Designing a nanobody against the toxin RelE

This site poses a mixed chemical problem: aliphatic and aromatic side chains lie among acids and bases, across helices and strands. A binder must cover the greasy patches while accommodating the charges beside them. The target is the addiction module toxin RelE from the Terrabacteria group, possibly just one domain of it.

Target sequence: MIEIEWTEDSKDDYEKLEGSQRVFVDKAIARIKVHGMNAGESLSGNLTGCNKLKNKKMGLRVIFREVEGKVEVIQIIVIGKRRNKLVYKTAAKRIK

Starting nanobody: EVQLVESGGGLVQAGGSLRLSCVASGITLSNNILAWYRQPPGNERDWVATIHDDFTAYADSVKGRFTVSRDNAKNTLYLQMNSLEPEDTATYYCWDTLFDIWGQGTLVTVSS

In silico complex, binder last:
Amino acid sequence: MIEIEWTEDSKDDYEKLEGSQRVFVDKAIARIKVHGMNAGESLSGNLTGCNKLKNKKMGLRVIFREVEGKVEVIQIIVIGKRRNKLVYKTAAKRIK
Amino acid sequence: EVQLVESGGGLVQAGGSLRLSCVASGITLSNNILAWYRQPPGNERDWVATIHDDFTAYADSVKGRFTVSRDNAKNTLYLQMNSLEPEDTATYYCWDTLFDIWGQGTLVTVSS
Repeated sequence: MIEIEWTEDSKDDYEKLEGSQRVFVDKAIARIKVHGMNAGESLSGNLTGCNKLKNKKMGLRVIFREVEGKVEVIQIIVIGKRRNKLVYKTAAKRIK
Repeated sequence: EVQLVESGGGLVQAGGSLRLSCVASGITLSNNILAWYRQPPGNERDWVATIHDDFTAYADSVKGRFTVSRDNAKNTLYLQMNSLEPEDTATYYCWDTLFDIWGQGTLVTVSS
């Protein structure tokens, strides 16, 4: 089963979640642990190599990628709102 | 066939401590994302804590007082509750996020 790596930034994102958001995110992470990078949808452009899992009703996204040099370790990059491309802009900053 | 069973609840005086257990059967808990929720009488289920691979998060109301741990050899999730307050009175449930199953709950009553 995939091991999930959290960063200080994504831990902060997680801790700010509200009730139903947290339920979605916890289920999303469980899917990543089972399916790895086959979970969700691939991203492109400056986020090539990342995938996302989304909840359209909440406008919420979980962005994740493989950890370089490690097999079966996936890093959670950002959890955030899709509105105004905010979550994607944040992800691009964090992976630099 | 897959079950989570909580135990360790009971009546305790304010300031006291309890340790709750959640024993799994039919599944292995090791590596799963697991959570504790609680439902105060007449209210909705509230998040208490979630254990991830490399960090555990807590609700603000329980930080510093409650600790989640996992014993993989016993296939058991624990909630150590210290400095209990009457507001902690609730039925406590464990949740396995991978299998999306809940236990039946264990009642904690904190008296003043």

Every structure and outcome here is a computed prediction, not a laboratory measurement. Residues are numbered sequentially along each chain, not by an antibody scheme. Mutations are always in the nanobody, and each trial is built on and compared with the incumbent, the best design so far.

Initially, the nanobody's CDR1 meets the target's Ile29 and Lys33. CDR2 spans the target's strand residues Glu3, Ile4 and Trp6 and reaches its helical Tyr14, while CDR3 lies along the target helix from Val23 to Val34.

Problem 1. What follows from Asn32Met in CDR1 and Asp54Ser in CDR2?

Solution. The result is a better predicted binder and becomes the incumbent. Met32 packs against the target's Met1, which asparagine only grazed. Ser54 gives up the aspartate's packing and backbone hydrogen bond with target Trp6. New nonpolar contact may outweigh that loss, though neither mutation is tested alone.

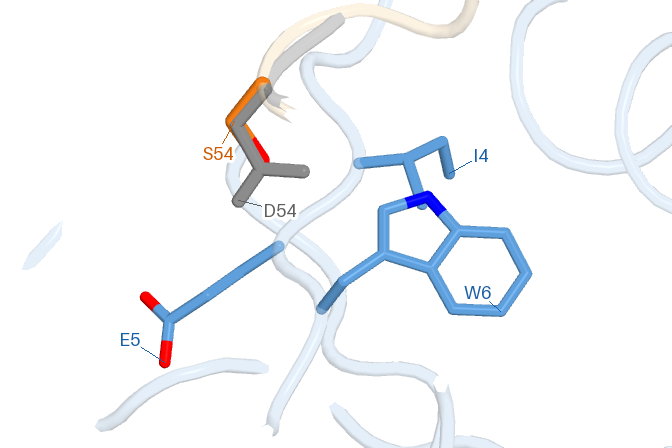
Asp54Ser beside target Ile4, Glu5 and Trp6, with the old side chain gray, the new one orange and target residues blue. Each close-up shows one of several predicted models, with close polar atoms joined by dashes; a bond that most other predictions lack is treated as absent in the text.

Problem 2. How do Asp53Glu and Phe55Pro, both in CDR2, fare?

Solution. They give a much poorer predicted binder, with no reliable placement on the target. In the incumbent, Asp53 packs on target Glu3, hydrogen bonds to the Ile4 backbone and forms a salt bridge with Lys33. Phe55 rests against target Trp6, Lys11 and Tyr14. A longer acid may fit badly, or proline may distort the loop while removing its aromatic ring.

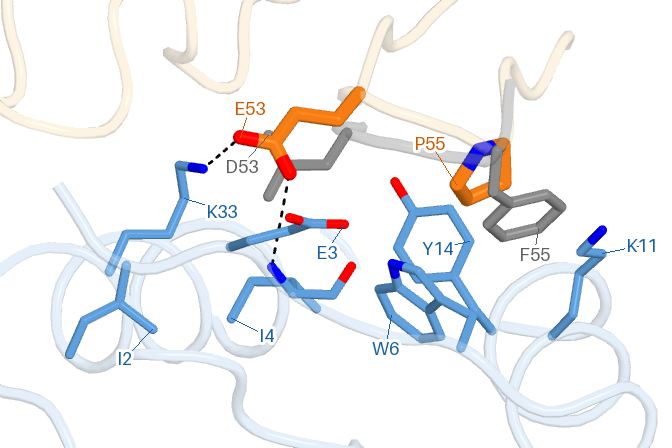
Asp53Glu and Phe55Pro near target Ile4, Trp6, Tyr14 and Lys33.

Problem 3. What happens with Asn31Asp in CDR1, Asp53Arg in CDR2 and Asp100Trp in CDR3?

Solution. This is a far poorer predicted binder. Arg53 puts positive charge near target Lys33, probably turning attraction into repulsion. Position 31 loses its backbone hydrogen bond to that lysine, and Trp100 packs on target Val23 and Lys27 but forfeits the Lys27 salt bridge. The nanobody also shifts.

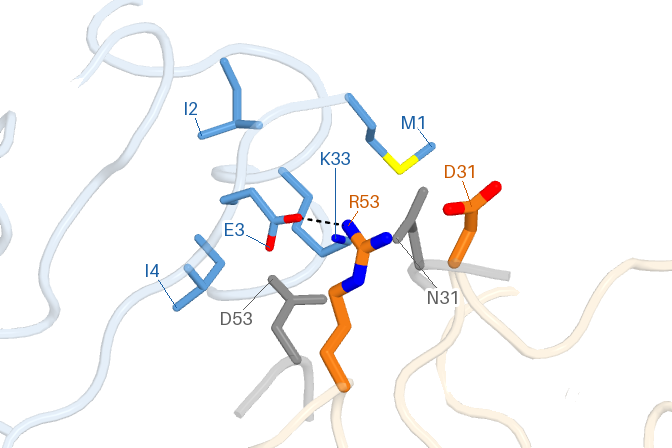
Asp53Arg and Asn31Asp near target Met1, Glu3, Ile4 and Lys33.

Problem 4. What do Trp95Tyr, Thr97Arg and Asp100Met do in CDR3?

Solution. They make a poorer predicted binder. Arg97 gains a salt bridge with target Asp26, but Tyr95 loses tryptophan's packing on target Val23, Asp26 and Lys27, and Met100 lets go of Lys27. One new ion pair apparently cannot repay those losses.

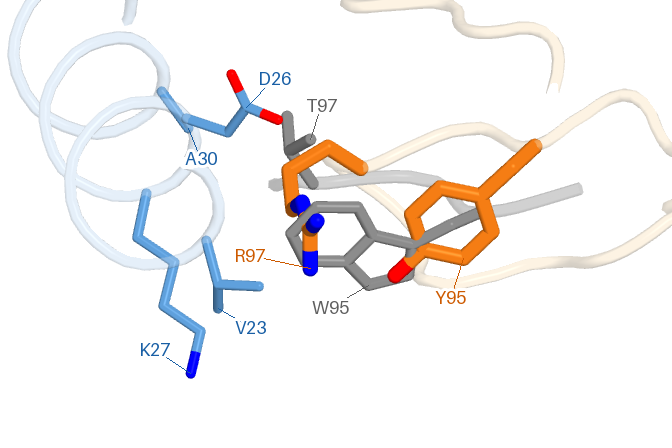
Thr97Arg and Trp95Tyr beside target Val23, Asp26, Lys27 and Ala30.

Problem 5. How does the design respond to Asn31Gly and Ile33Val in CDR1, with Thr97Val in CDR3?

Solution. It is a better predicted binder and takes over as incumbent. Gly31 keeps the hydrogen bond to target Lys33, which uses the backbone. Val33 keeps target Ile29 and exchanges Ala30 and Lys33 for Asp26. Val97 extends threonine's contact with target Asp26 to Lys27 and Ala30. Replacing a hydroxyl with a methyl plausibly suits this helix face, although the credit cannot be divided.

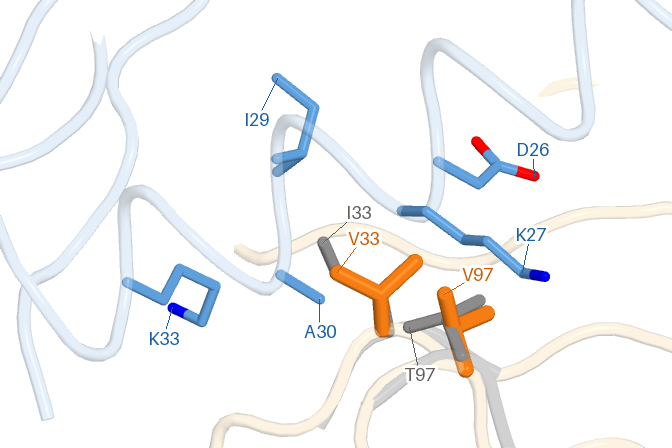
Ile33Val and Thr97Val against target Asp26, Lys27, Ile29 and Ala30.

Problem 6. What comes of Ser30Arg in CDR1 and His52Ile in CDR2?

Solution. A better predicted binder emerges, and both mutations are carried forward. His52 touched target Trp6, Tyr14 and Ile29 and hydrogen bonded to Tyr14. Ile52 instead packs on target Ile4 and Ile29, a natural aliphatic match. Arg30 only brushes target Met1, so the isoleucine seems the likelier contributor.

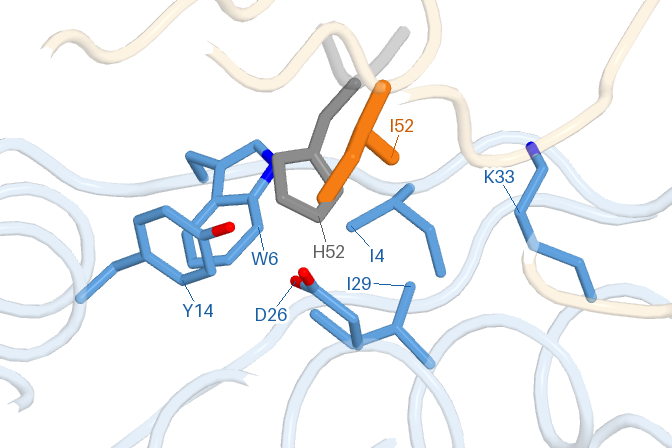
His52Ile among target Ile4, Trp6, Tyr14 and Ile29.

Problem 7. What is the effect of Arg30Lys and Gly31Ser in CDR1, with Asp53Asn in CDR2?

Solution. The variant is a much poorer predicted binder. Lys30 makes no lasting contact, while Ser31 keeps the backbone bond to target Lys33 and adds packing on Met1. Asn53 hydrogen bonds to target Lys33 but loses the salt bridge and the Glu3 and Ile4 contacts. Asparagine is about aspartate's size, which suggests the charge matters.

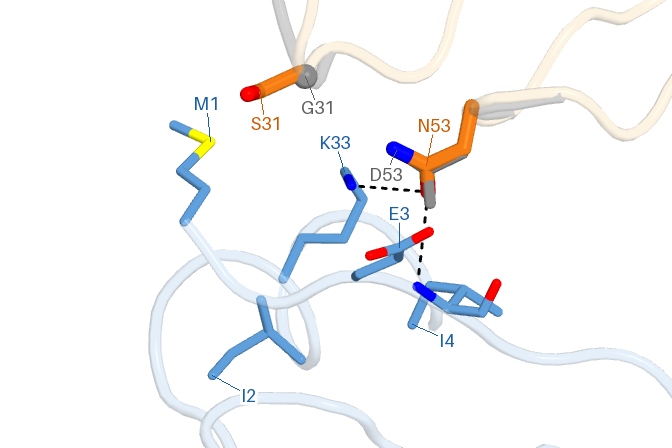
Asp53Asn and Gly31Ser near target Met1, Glu3, Ile4 and Lys33.

Problem 8. Where do Arg30Glu in CDR1, plus Thr50Asp and Thr56Ile in CDR2, lead?

Solution. They lead to a far poorer predicted binder. Asp50 retains threonine's hydrogen bond and packing with target Tyr14, but brings negative charge close to target Asp26. Glu30 and Ile56 form no steady contacts, leaving that repulsion as the likeliest cause.

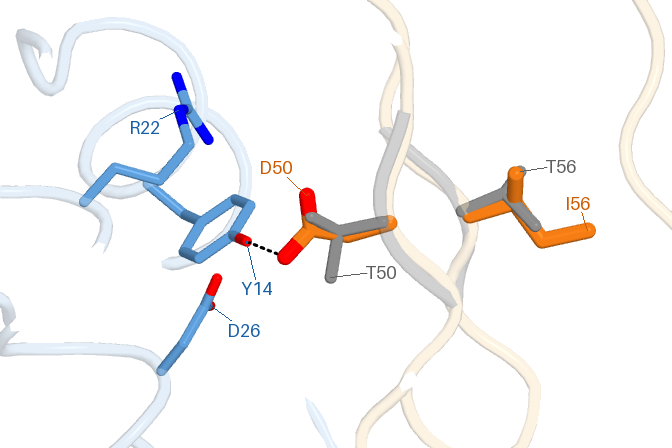
Thr50Asp and Thr56Ile, with target Tyr14, Arg22 and Asp26.

Problem 9. How do Ile52Val in CDR2 and Asp100Glu in CDR3 compare with the incumbent?

Solution. The pair yields a poorer predicted binder. Glu100 forms a salt bridge with target Lys27, which Asp100 now hardly touches. Val52, however, leaves target Ile4 and Ile29 for Lys33, while Trp95 loses target Lys27 and Leu98 loses target Ala30. The lost packing may outweigh the ion pair.

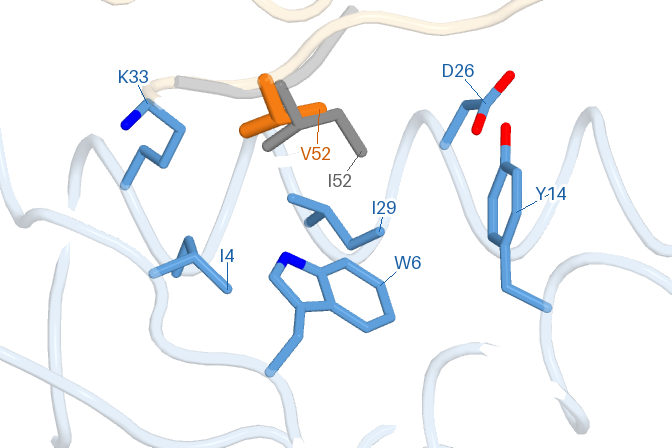
Ile52Val near target Ile4, Ile29 and Lys33.

Problem 10. What results from Arg30Ser in CDR1 and Phe55Trp in CDR2?

Solution. The design is a comparable predicted binder, so the incumbent stays. Trp55 preserves the packing on target Trp6, Lys11 and Tyr14 and adds Glu15. Ser30 loses only a glancing touch on target Met1. A larger ring seems tolerated, and Arg30 looks dispensable.

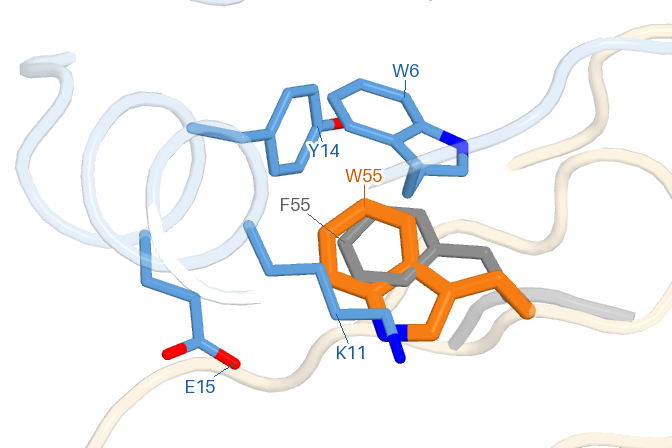
Phe55Trp against target Trp6, Lys11, Tyr14 and Glu15.

Problem 11. What about Gly31Arg in CDR1, with Asp53Tyr and Phe55Met in CDR2?

Solution. Together they produce a much poorer predicted binder. The nanobody moves, and Arg31 loses the backbone bond to target Lys33. Tyr53 packs on target Ile29, Ala30 and Lys33 but abandons the salt bridge and strand contacts. Met55 keeps phenylalanine's partners, so suspicion falls mainly on the other two mutations.

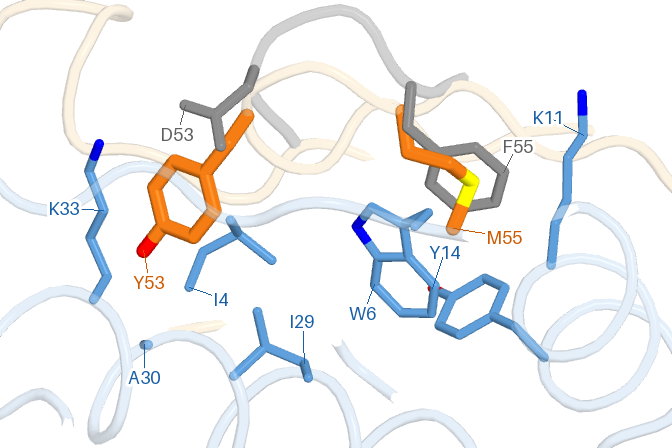
Asp53Tyr and Phe55Met near target Trp6, Tyr14, Ile29 and Lys33.

Problem 12. How do Gly31Met in CDR1, Ile52Gly in CDR2 and Leu98Lys in CDR3 turn out?

Solution. The outcome is a far poorer predicted binder. The pose changes, and all three positions lose their target partners: Lys33 for position 31, Ile4 and Ile29 for 52, and Ala30 and Val34 for 98. Glycine probably leaves a gap, and lysine's charge is ill suited to a nonpolar patch.

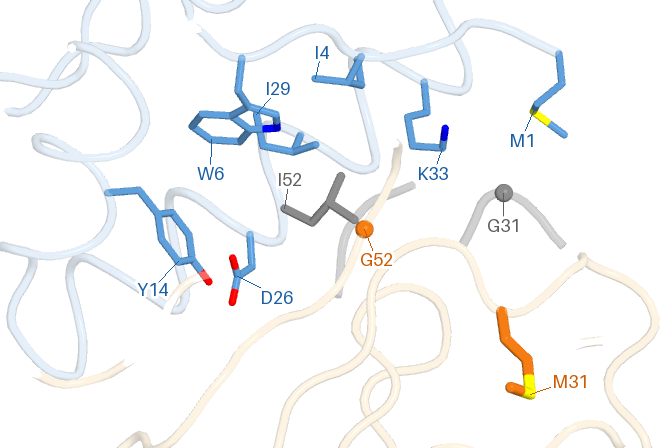
Ile52Gly and Gly31Met near target Met1, Ile4, Ile29 and Lys33.

Problem 13. What do Gly31Asn in CDR1, Ile52Gln in CDR2 and Phe99Tyr in CDR3 bring?

Solution. They bring a much poorer predicted binder. Asn31 keeps the backbone bond to target Lys33, and position 99 makes no steady contact either way. Gln52 trades target Ile4 and Ile29 for Trp6, suggesting that a polar amide cannot replace the aliphatic packing.

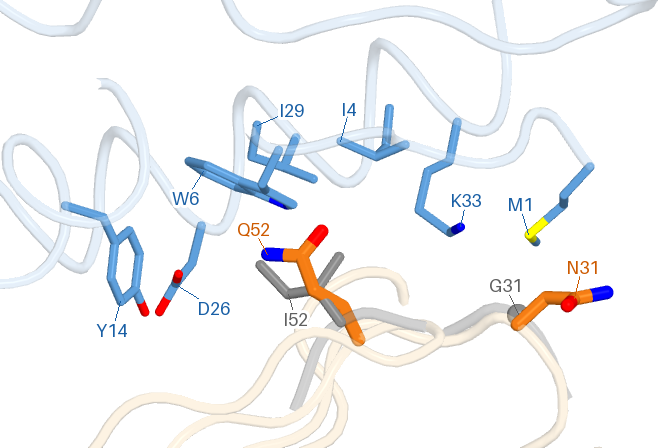
Ile52Gln and Gly31Asn near target Ile4, Trp6, Ile29 and Lys33.

Problem 14. What is predicted for Thr50Trp and Phe55Gly in CDR2?

Solution. This design is a far poorer predicted binder, and its position on the target is uncertain. Both original residues touch target Tyr14. Tryptophan may crowd that spot, while glycine removes the ring covering target Trp6 and Lys11 too.

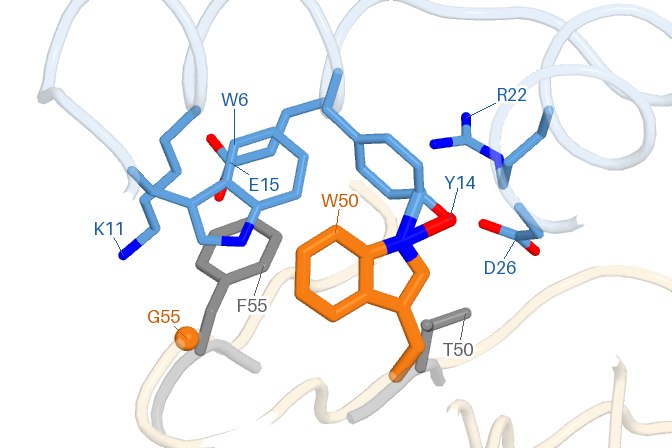
Thr50Trp and Phe55Gly around target Trp6, Lys11, Tyr14 and Asp26.

Problem 15. What follows from Gly31Gln and Val33Trp in CDR1, with Asp53Ser in CDR2?

Solution. The result is a much poorer predicted binder, with no dependable pose to inspect. Tryptophan may be too bulky where Val33 meets target Asp26, Ile29 and Ala30, and serine cannot form a salt bridge with target Lys33.

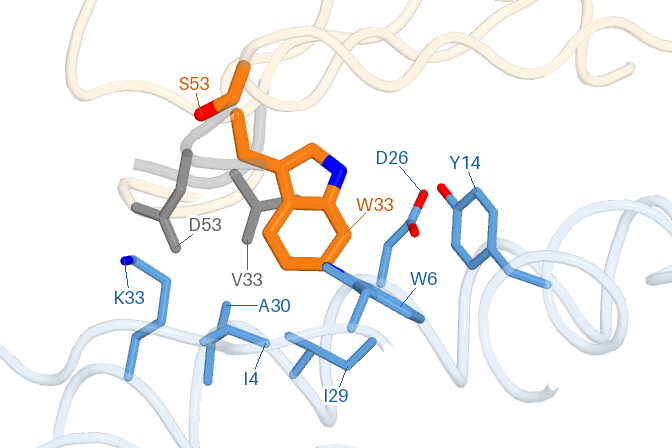
Val33Trp and Asp53Ser near target Ile4, Asp26, Ile29 and Lys33.

Problem 16. How do Ile52Val and Phe55Tyr in CDR2 perform?

Solution. They give an essentially equivalent predicted binder, and the incumbent remains. Val52 keeps target Ile4 but loses Ile29. Tyr55 preserves the ring's packing and adds a hydrogen bond to target Glu15. These effects may cancel, or both may be small. Valine's different contacts in trial 9 suggest that its fit depends on context.

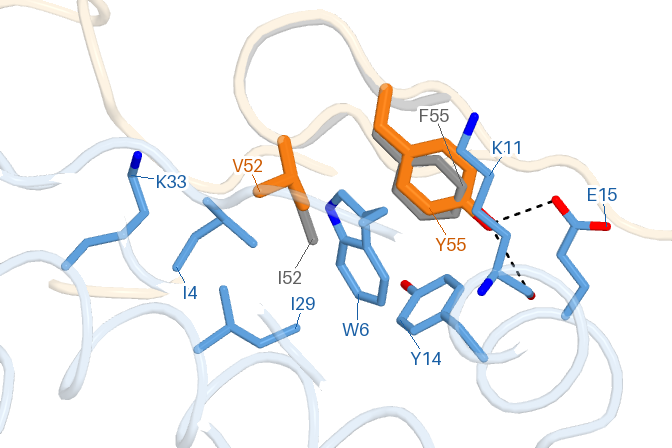
Phe55Tyr and Ile52Val near target Ile4, Trp6, Tyr14, Glu15 and Ile29.

The overall best is the design from trial 6, carrying Ser30Arg, Asn31Gly, Asn32Met, Ile33Val, His52Ile, Asp54Ser and Thr97Val. It is a far better predicted binder than the start, with a confidently modelled interface.

Final nanobody: EVQLVESGGGLVQAGGSLRLSCVASGITLRGMVLAWYRQPPGNERDWVATIIDSFTAYADSVKGRFTVSRDNAKNTLYLQMNSLEPEDTATYYCWDVLFDIWGQGTLVTVSS

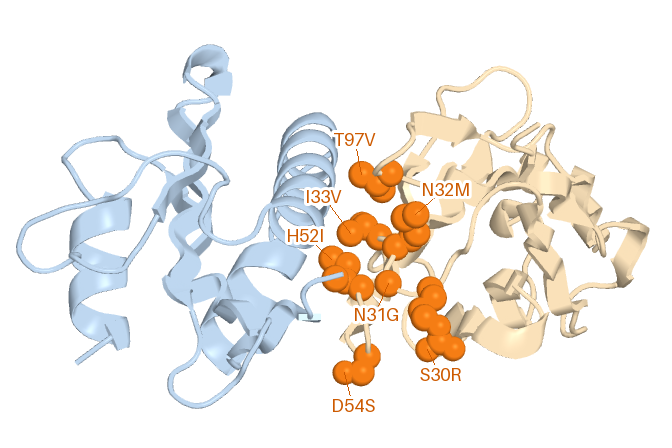
The whole final complex, with the target pale blue, the nanobody pale orange and side chains that differ from the start as orange spheres.

For this target, the predictions favor nonpolar packing around a well-placed acid. That acid is the nanobody's Asp53, which joins target Lys33 to the Ile4 backbone. Every variant replacing it is a much poorer predicted binder, though each carries other mutations too. Nanobody position 52 favors isoleucine against target Ile4 and Ile29. Position 55 accepts phenylalanine, tyrosine or tryptophan against target Trp6, Lys11 and Tyr14, and position 50 suits a small, neutral threonine beside that tyrosine.

Along the target helix, the favored nanobody residues are Val33, Trp95, Val97 and Leu98, with Gly31 bonding through its backbone to target Lys33 and Met32 covering target Met1. The predictions argue against positive charge near target Lys33, an acid at nanobody position 50 near target Asp26, glycine or glutamine at 52, glycine or proline at 55, and giving up packing for a new salt bridge.